# Designing a minibinder against a FAS1-like dehydratase domain

The surface covered by this binder combined an exposed strand with neighboring helices and loops. It belonged to a FAS1-like dehydratase domain-containing protein from Gammaproteobacteria.

Target sequence: MLDIDELKTKFLDLEFDTVDLVIDADNLLMVAQMSGETRPEFIDPSRDDFHATPAFIASLAAGRRLPIHFPSLGGIPMDGGKAVTCLQPVKPGVPLTGRTHLHDIYAKQGRSGRMVFLVARMEIYDQSGTHLATSDSRMVIREKPGEDSDA

Starting binder, 66 residues: MKIRPLSQSRRRVKSPDGYDEEVRVVELEVEDDDGNRYRVRRLTITRFLPDGTYKVFIFKRIEPIN

Computed backbone of the complex, before any changes:
């Protein structure tokens, strides 16, 4: 089993990915429509305030899920939920930067072994450096016996 | 890929801290190109904050249909 306090020391708050992106308005509209959204600010691309749904923001992917030297835990990551903080509208067609860090690491003991919880936080900025939104992705990994990062 | 809506709901509630929230549940049946079918349930909680910002919690469960 890996030492959670050691993992925190090495990896907590470590920024491990930066992506530059421009949101395609057609993709934004498609996701809103497929999600059953009807509010005009999410479904009418002719509006000046047309912008991304929280579901679209949650779907934005970093180039990697974990820091480059994060140890294998032996299990398949499971989805533990998403949290999106919407501070200002995220609009299509403008340059954005997504910066991702490991925001939280904790463990719980279960019947089938230790469960490790990891929260990757992507912060989304515009060109002026304004923080528009935050997307948290929680991963849950069941640690397999005998597969430690110390190998 | 085929998507068939099964249900959706919206309701307004208060968070434990007293903020207005919208709770939305969407259920879908999805069939992939290989013919595998899945029930997808998405729970979305939108919490409206006093400063005009909001936070959204999203939980998704995908189960095969037998």

All structures and outcomes were inferred from computed models of the complex, not measured.

At the start, the binder's fourth strand paired with the target through backbone hydrogen bonds to target Lys82, Val84 and Cys86. Each variant made substitutions in the best binder so far, the incumbent.

1. Ile3 to Pro came with Tyr54 to Phe. On the first strand, Ile3 had grazed target Met34; on the fourth, Tyr54 had rested against target Pro54 and Cys86. The variant ranked worse and was dropped. It could not be placed reliably, perhaps because proline disturbed the strand or the tyrosine hydroxyl mattered.

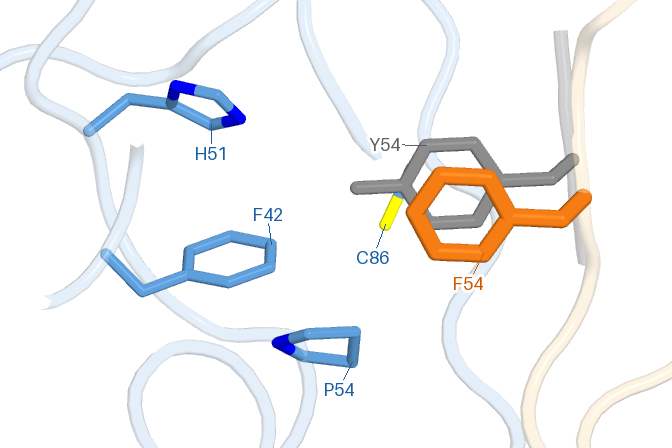
Tyr54 to Phe near target Phe42, Pro54 and Cys86, with the old side chain gray, the new orange and target residues blue. In every panel, a dashed line is a polar contact in that particular model; only those that persist from model to model count as bonds in the text.

2. Lys55 to Pro and Ile58 to Val both fell in the pairing strand. Lys55 had brushed target residues 83 to 85, and Ile58 had paired with target Lys82. The calculation disfavored this variant, leaving its position uncertain. Proline, which lacks a backbone amide hydrogen and fits strands poorly, was the likelier culprit.

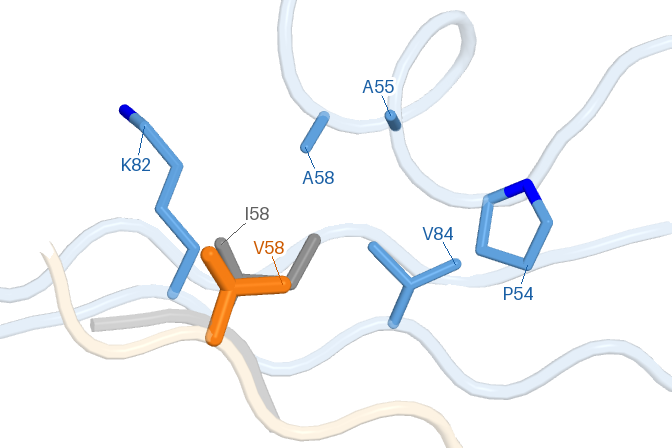
Ile58 to Val, overlaid on the earlier pose, near target Pro54, Ala58 and Lys82.

3. Next came Glu22 to His, on the second strand, and Phe57 to Val, on the fourth. Glu22 had skimmed target Arg39, while Phe57 had leaned on target Ala83. The pair was expected to reduce affinity. No dependable arrangement emerged; losing either the charge or the aromatic surface might have been responsible.

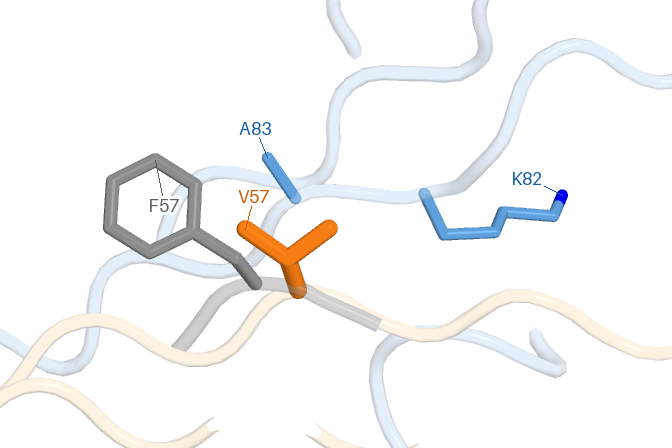
Phe57 to Val beside target Lys82 and Ala83.

4. Tyr54 to Leu replaced the ring against target Pro54 and Cys86, and Ile58 to Ser changed the partner of target Lys82. This ranked worse, with no trustworthy placement. Both new residues suit strands less well, which may have loosened the pairing.

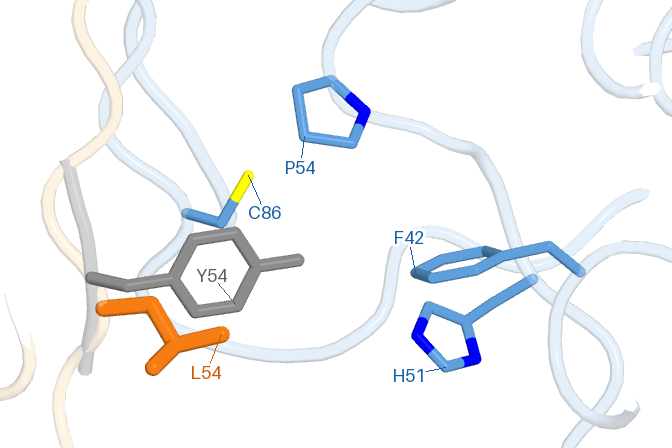
Tyr54 to Leu among target Phe42, His51, Pro54 and Cys86.

5. Arg10 to Trp, on the first strand, accompanied Lys55 to Arg. The old residues had lightly touched target loop residues 36 to 38 and the target strand, respectively. The ranking hardly moved, and the incumbent stayed. Trp10 found no lasting contact. Arg55 hydrogen-bonded to target Thr85 and formed a salt bridge with target Asp136, but repulsion from target Arg121 may have offset both.

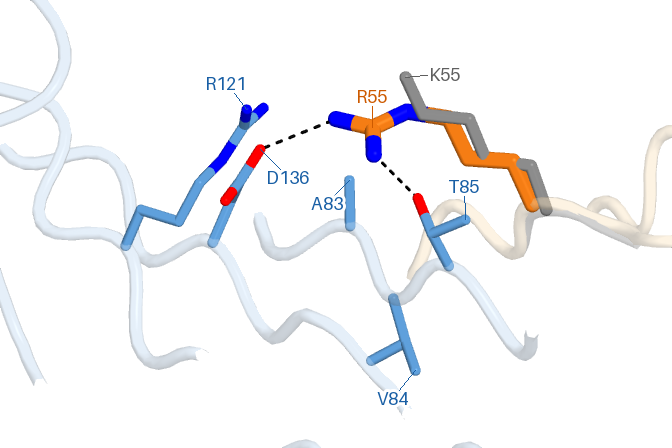
Lys55 to Arg with target Thr85, Arg121 and Asp136.

6. Arg42 to Phe, on the third strand, came with Val56 to Ala, on the fourth. Arg42 had hydrogen-bonded to target Ser35; Val56 had touched target Pro54 and paired with target Val84. The variant ranked better and became the incumbent. Ala56 kept both contacts, binder Phe42 had no steady partner, and binder Gln8 reached the backbone of target Gly36. A smaller residue at 56 possibly let the sheet settle closer, though neither substitution was tested alone.

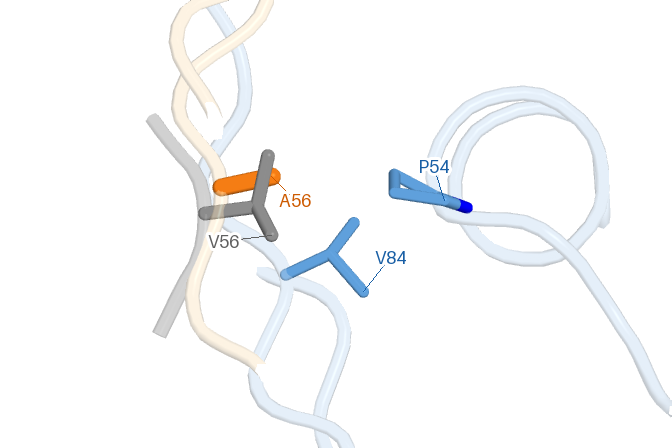
Val56 to Ala beside target Pro54 and Val84.

7. Tyr54 to Leu was combined with Ala56 to Val, over target Pro54. By now Tyr54 nestled among target Phe42, Thr53, Pro54 and Cys86, hydrogen-bonding to the backbone of target Ala52 and Thr53. The calculation disfavored the pair. Leu54 retained only target Cys86, while Val56 matched alanine's contacts, suggesting that the lost ring and hydroxyl contributed.

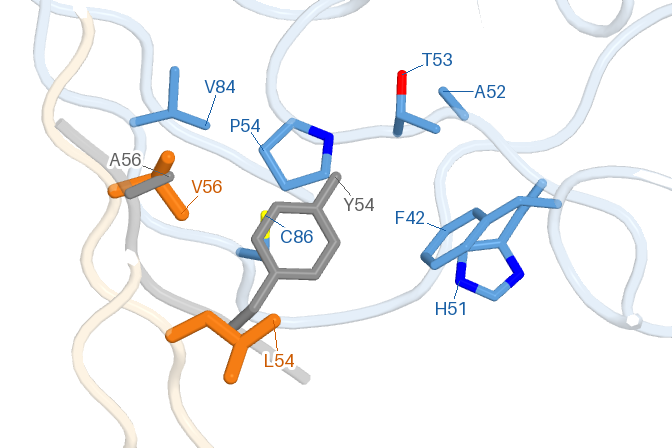
Tyr54 to Leu and Ala56 to Val near target Phe42, Pro54 and Cys86.

8. Ile3 to Phe and Leu28 to Asn altered first- and second-strand residues that had met target Met34, Leu28 only faintly. This variant ranked far better and was carried forward. Phe3 spread across target Met30, Gln33 and Met34, while Asn28 hydrogen-bonded to the Met34 backbone. Binder Phe42 also reached that methionine. Together, the substitutions plausibly made this helix a second anchor.

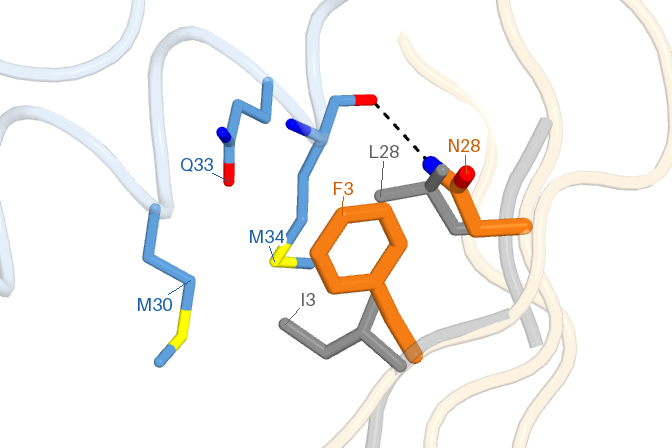
Ile3 to Phe and Leu28 to Asn at target Met30, Gln33 and Met34, with the old binder overlaid on the new pose.

9. Phe3 to Val removed the ring on that helix, and Ala56 to Met lengthened the side chain facing target Pro54. They were expected to reduce affinity sharply. The complex could not be modelled with confidence, so lost helix coverage and crowding at 56 remained conjectures.

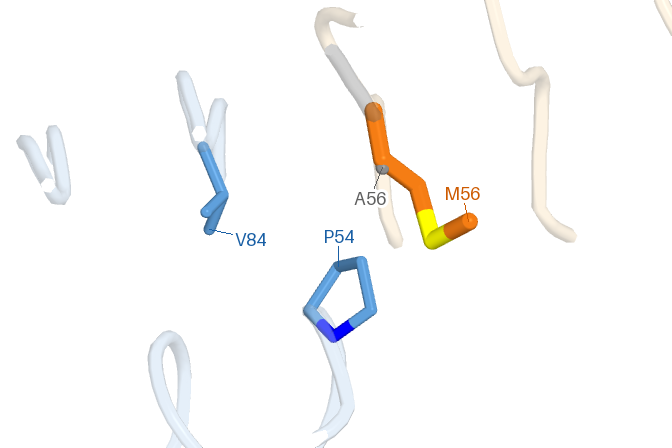
Ala56 to Met near target Pro54 and Val84.

10. Phe3 to Gln, at the same helix, came with Phe48 to Pro, replacing a third-strand ring against target Arg39. The result ranked far worse. Gln3 touched only target Met34, Pro48 held no stable contact, and binder Arg24 approached the similarly charged target Arg39. Losing aromatic packing at two sites probably hurt, as might proline in a strand.

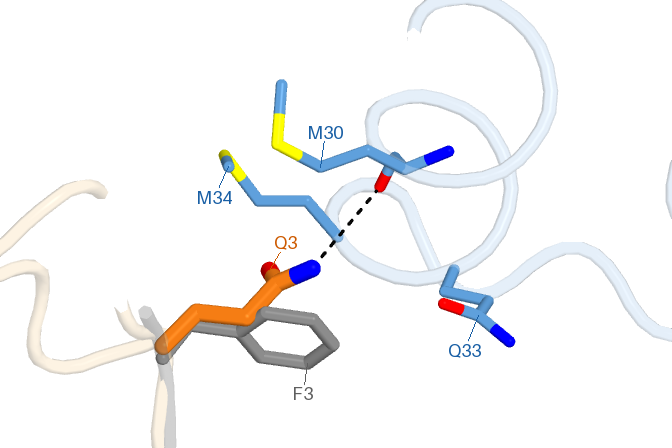
Phe3 to Gln against target Met30, Gln33 and Met34.

11. Thr44 to Ile, on the third strand, joined Ile58 to Val. Thr44 had grazed target Pro54; Ile58 had lain against target Pro54, Ala58 and Val84. The calculation favored this variant, making it the incumbent. Val58 exchanged target Val84 for target Ala55, and Ile44 brushed target Ser35, Pro54 and Ala55. These branched nonpolar side chains may have fitted the helix better together. The result also cast further suspicion on the proline in variant 2.

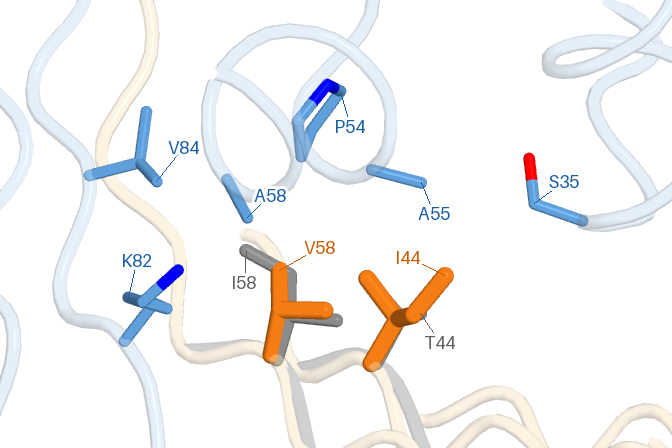
Ile58 to Val and Thr44 to Ile around target Pro54, Ala55 and Ala58.

12. Arg10 to Glu came with Val30 to Ser, on the second strand. Arg10 had hydrogen-bonded to the backbone of target Gly36, and Val30 had just reached target Met34. Predicted affinity was essentially unchanged, and neither was kept. Glu10 lost the bond, but binder Gln8 took it over and binder Glu22 formed a salt bridge with target Arg39, perhaps compensating.

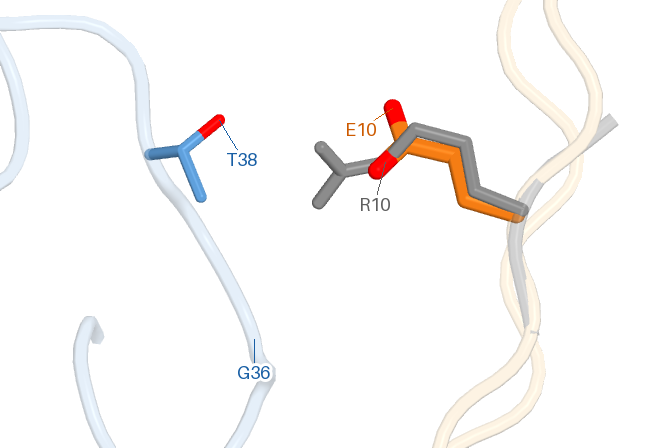
Arg10 to Glu near target Gly36 and Thr38.

13. Lys55 to Phe changed the residue lying on target Thr85, and Val58 to Ala shortened the one on target Pro54, Ala55 and Ala58. The calculation strongly disfavored them. Phe55 still met target Thr85, whereas binder Ala58 kept only its backbone pairing. Alanine was probably too short to reach the helix.

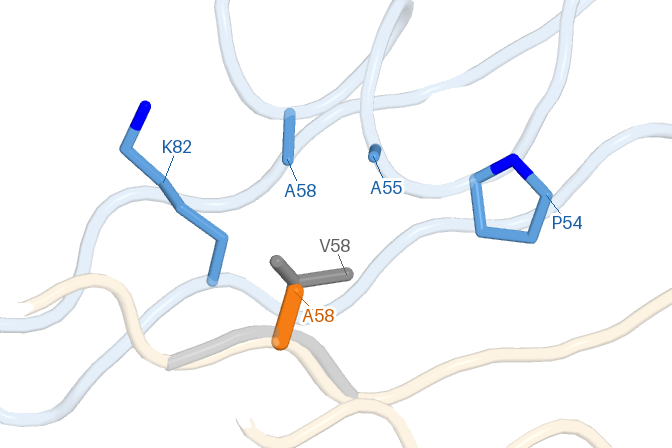
Val58 to Ala facing target Pro54, Ala55 and Ala58.

14. Tyr54 to Val and Ala56 to Met replaced two residues bearing on target Pro54. The variant ranked far worse and had no reliable placement. Valine could not supply tyrosine's ring or hydroxyl, and methionine may have crowded the paired strands.

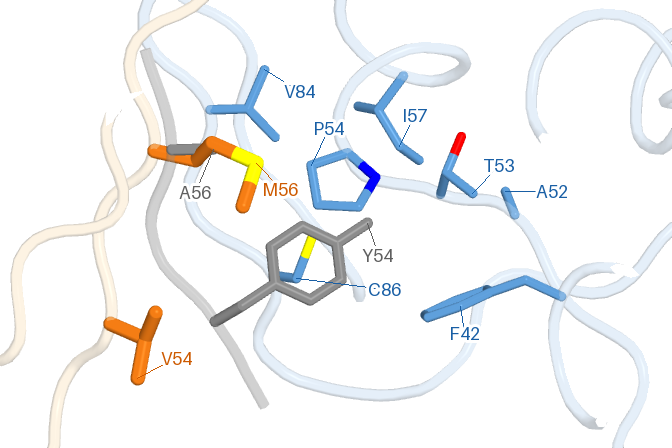
Tyr54 to Val and Ala56 to Met among target Phe42, Pro54, Val84 and Cys86.

15. Phe48 to Trp and Ala56 to Ile enlarged side chains touching target Arg39 and Pro54, respectively. A large drop in affinity was expected. Trp48 made no consistent contact, and although Ile56 kept alanine's partners, binder Arg10 and Arg24 lost contacts with target Gly36. The extra bulk may have shifted the sheet.

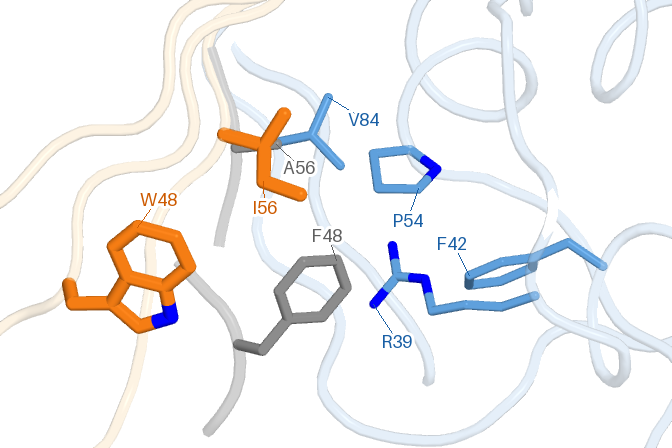
Ala56 to Ile and Phe48 to Trp with target Arg39, Phe42, Pro54 and Val84.

16. Ala56 to Val, over target Pro54, accompanied Phe59 to Met, where the fourth strand had covered target Gly80 and Gly81. This ranked worse. Val56 preserved its contacts, but Met59 reached only target Gly80. The missing ring could have mattered, although every variant that enlarged Ala56 had been disfavored.

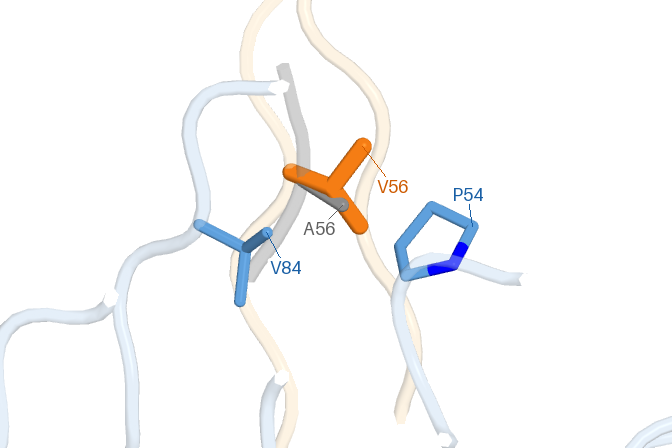
Ala56 to Val beside target Pro54 and Val84.

17. Pro5 to Ile and Arg10 to Val both lay in the first strand. Pro5 had no regular partner, while Arg10 had bonded to target Gly36. The pair was expected to enhance affinity and was adopted. Ile5 merely skimmed target Gln33 and Met34, and Val10 held no contact. Elsewhere, binder Met1, Asn28 and Thr46 gained packing against target Met30, Met34 and Pro54, respectively. The benefit was plausibly indirect, through a more regular strand.

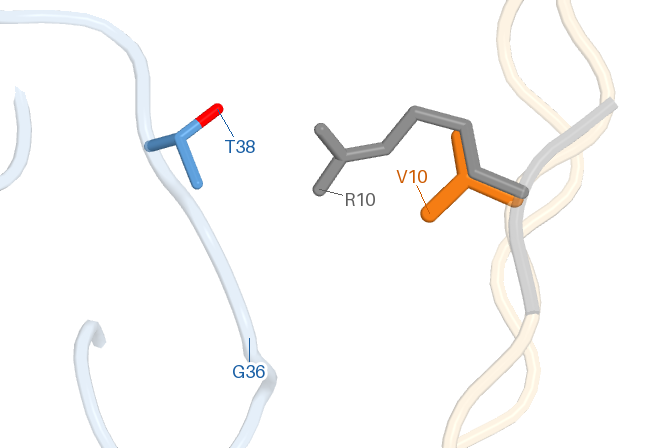
Arg10 to Val near target Gly36 and Thr38.

18. Val26 to Leu, on the second strand, came with Gly52 to Glu, in a loop. Val26 had rested on target Ser35, and the Gly52 backbone had bonded to target His51. The calculation was indifferent, so the incumbent remained. Leu26 kept its partner, and Glu52 lay against target Asp49 and His51. Repulsion from that aspartate, and lost packing on target Met30 and Met34, may have cancelled any gain.

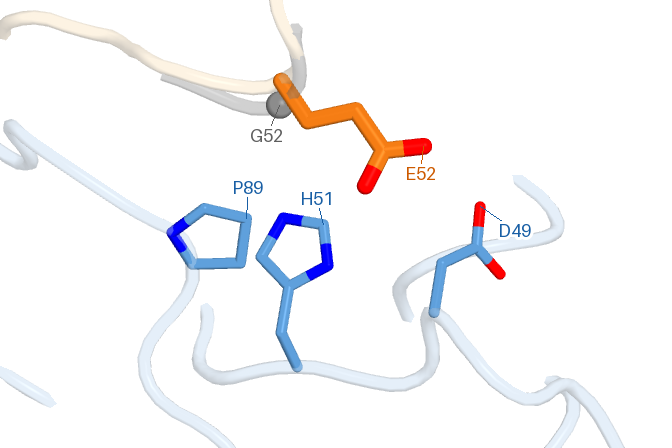
Gly52 to Glu beside target Asp49, His51 and Pro89.

19. Val40 to Ile, on the third strand, and Ile65 to Leu, near the chain's end, changed residues without stable target contacts. The variant ranked about level and was not retained. Ile40 grazed target Met34 and Leu65 gained nothing, consistent with conservative changes at the periphery.

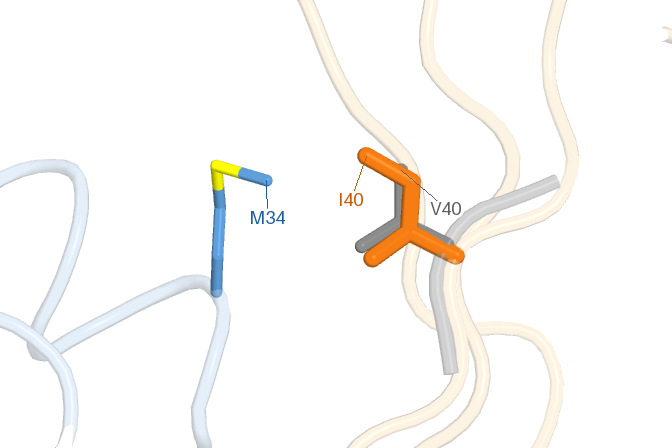
Val40 to Ile near target Met34.

The best design was variant 17, which also carried the substitutions of variants 6, 8 and 11. It ranked far better than the start, with a confidently predicted interface.

Final binder: MKFRILSQSVRRVKSPDGYDEEVRVVENEVEDDDGNRYRVRFLIITRFLPDGTYKAFVFKRIEPIN

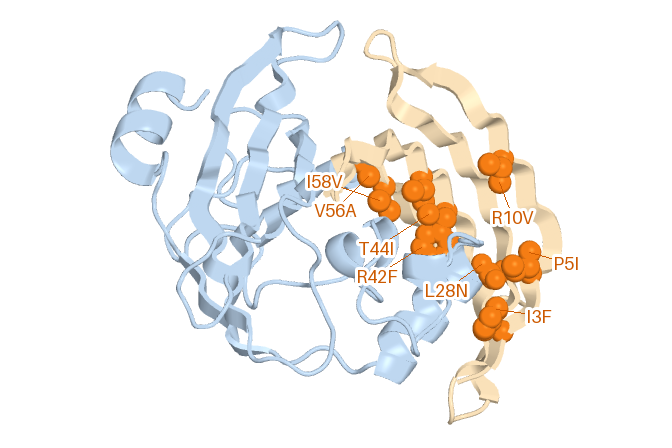
The final complex, with the target pale blue, the binder pale orange and side chains differing from the start as orange spheres.

So what did this target want? Because substitutions came in pairs, preferences at single positions remained inferences. The predictions favored an intact fourth strand, with binder positions 54, 56 and 58 paired to target Cys86, Val84 and Lys82. They favored tyrosine at 54 for packing and hydrogen bonding, a tiny alanine at 56, and a branched nonpolar residue such as valine at 58.

Around target Met34, they favored aromatic rings at binder positions 3 and 42, with asparagine at 28 bonding to the target backbone. Binder Ile44, Phe48 and Phe59 extended the packing, and strand-forming residues suited positions 5 and 10.

The changes to avoid, by these predictions, were proline within strands, extra bulk at 56, truncation at 58, and loss of the rings at 3 and 54. New charged contacts beside like charges brought no predicted gain.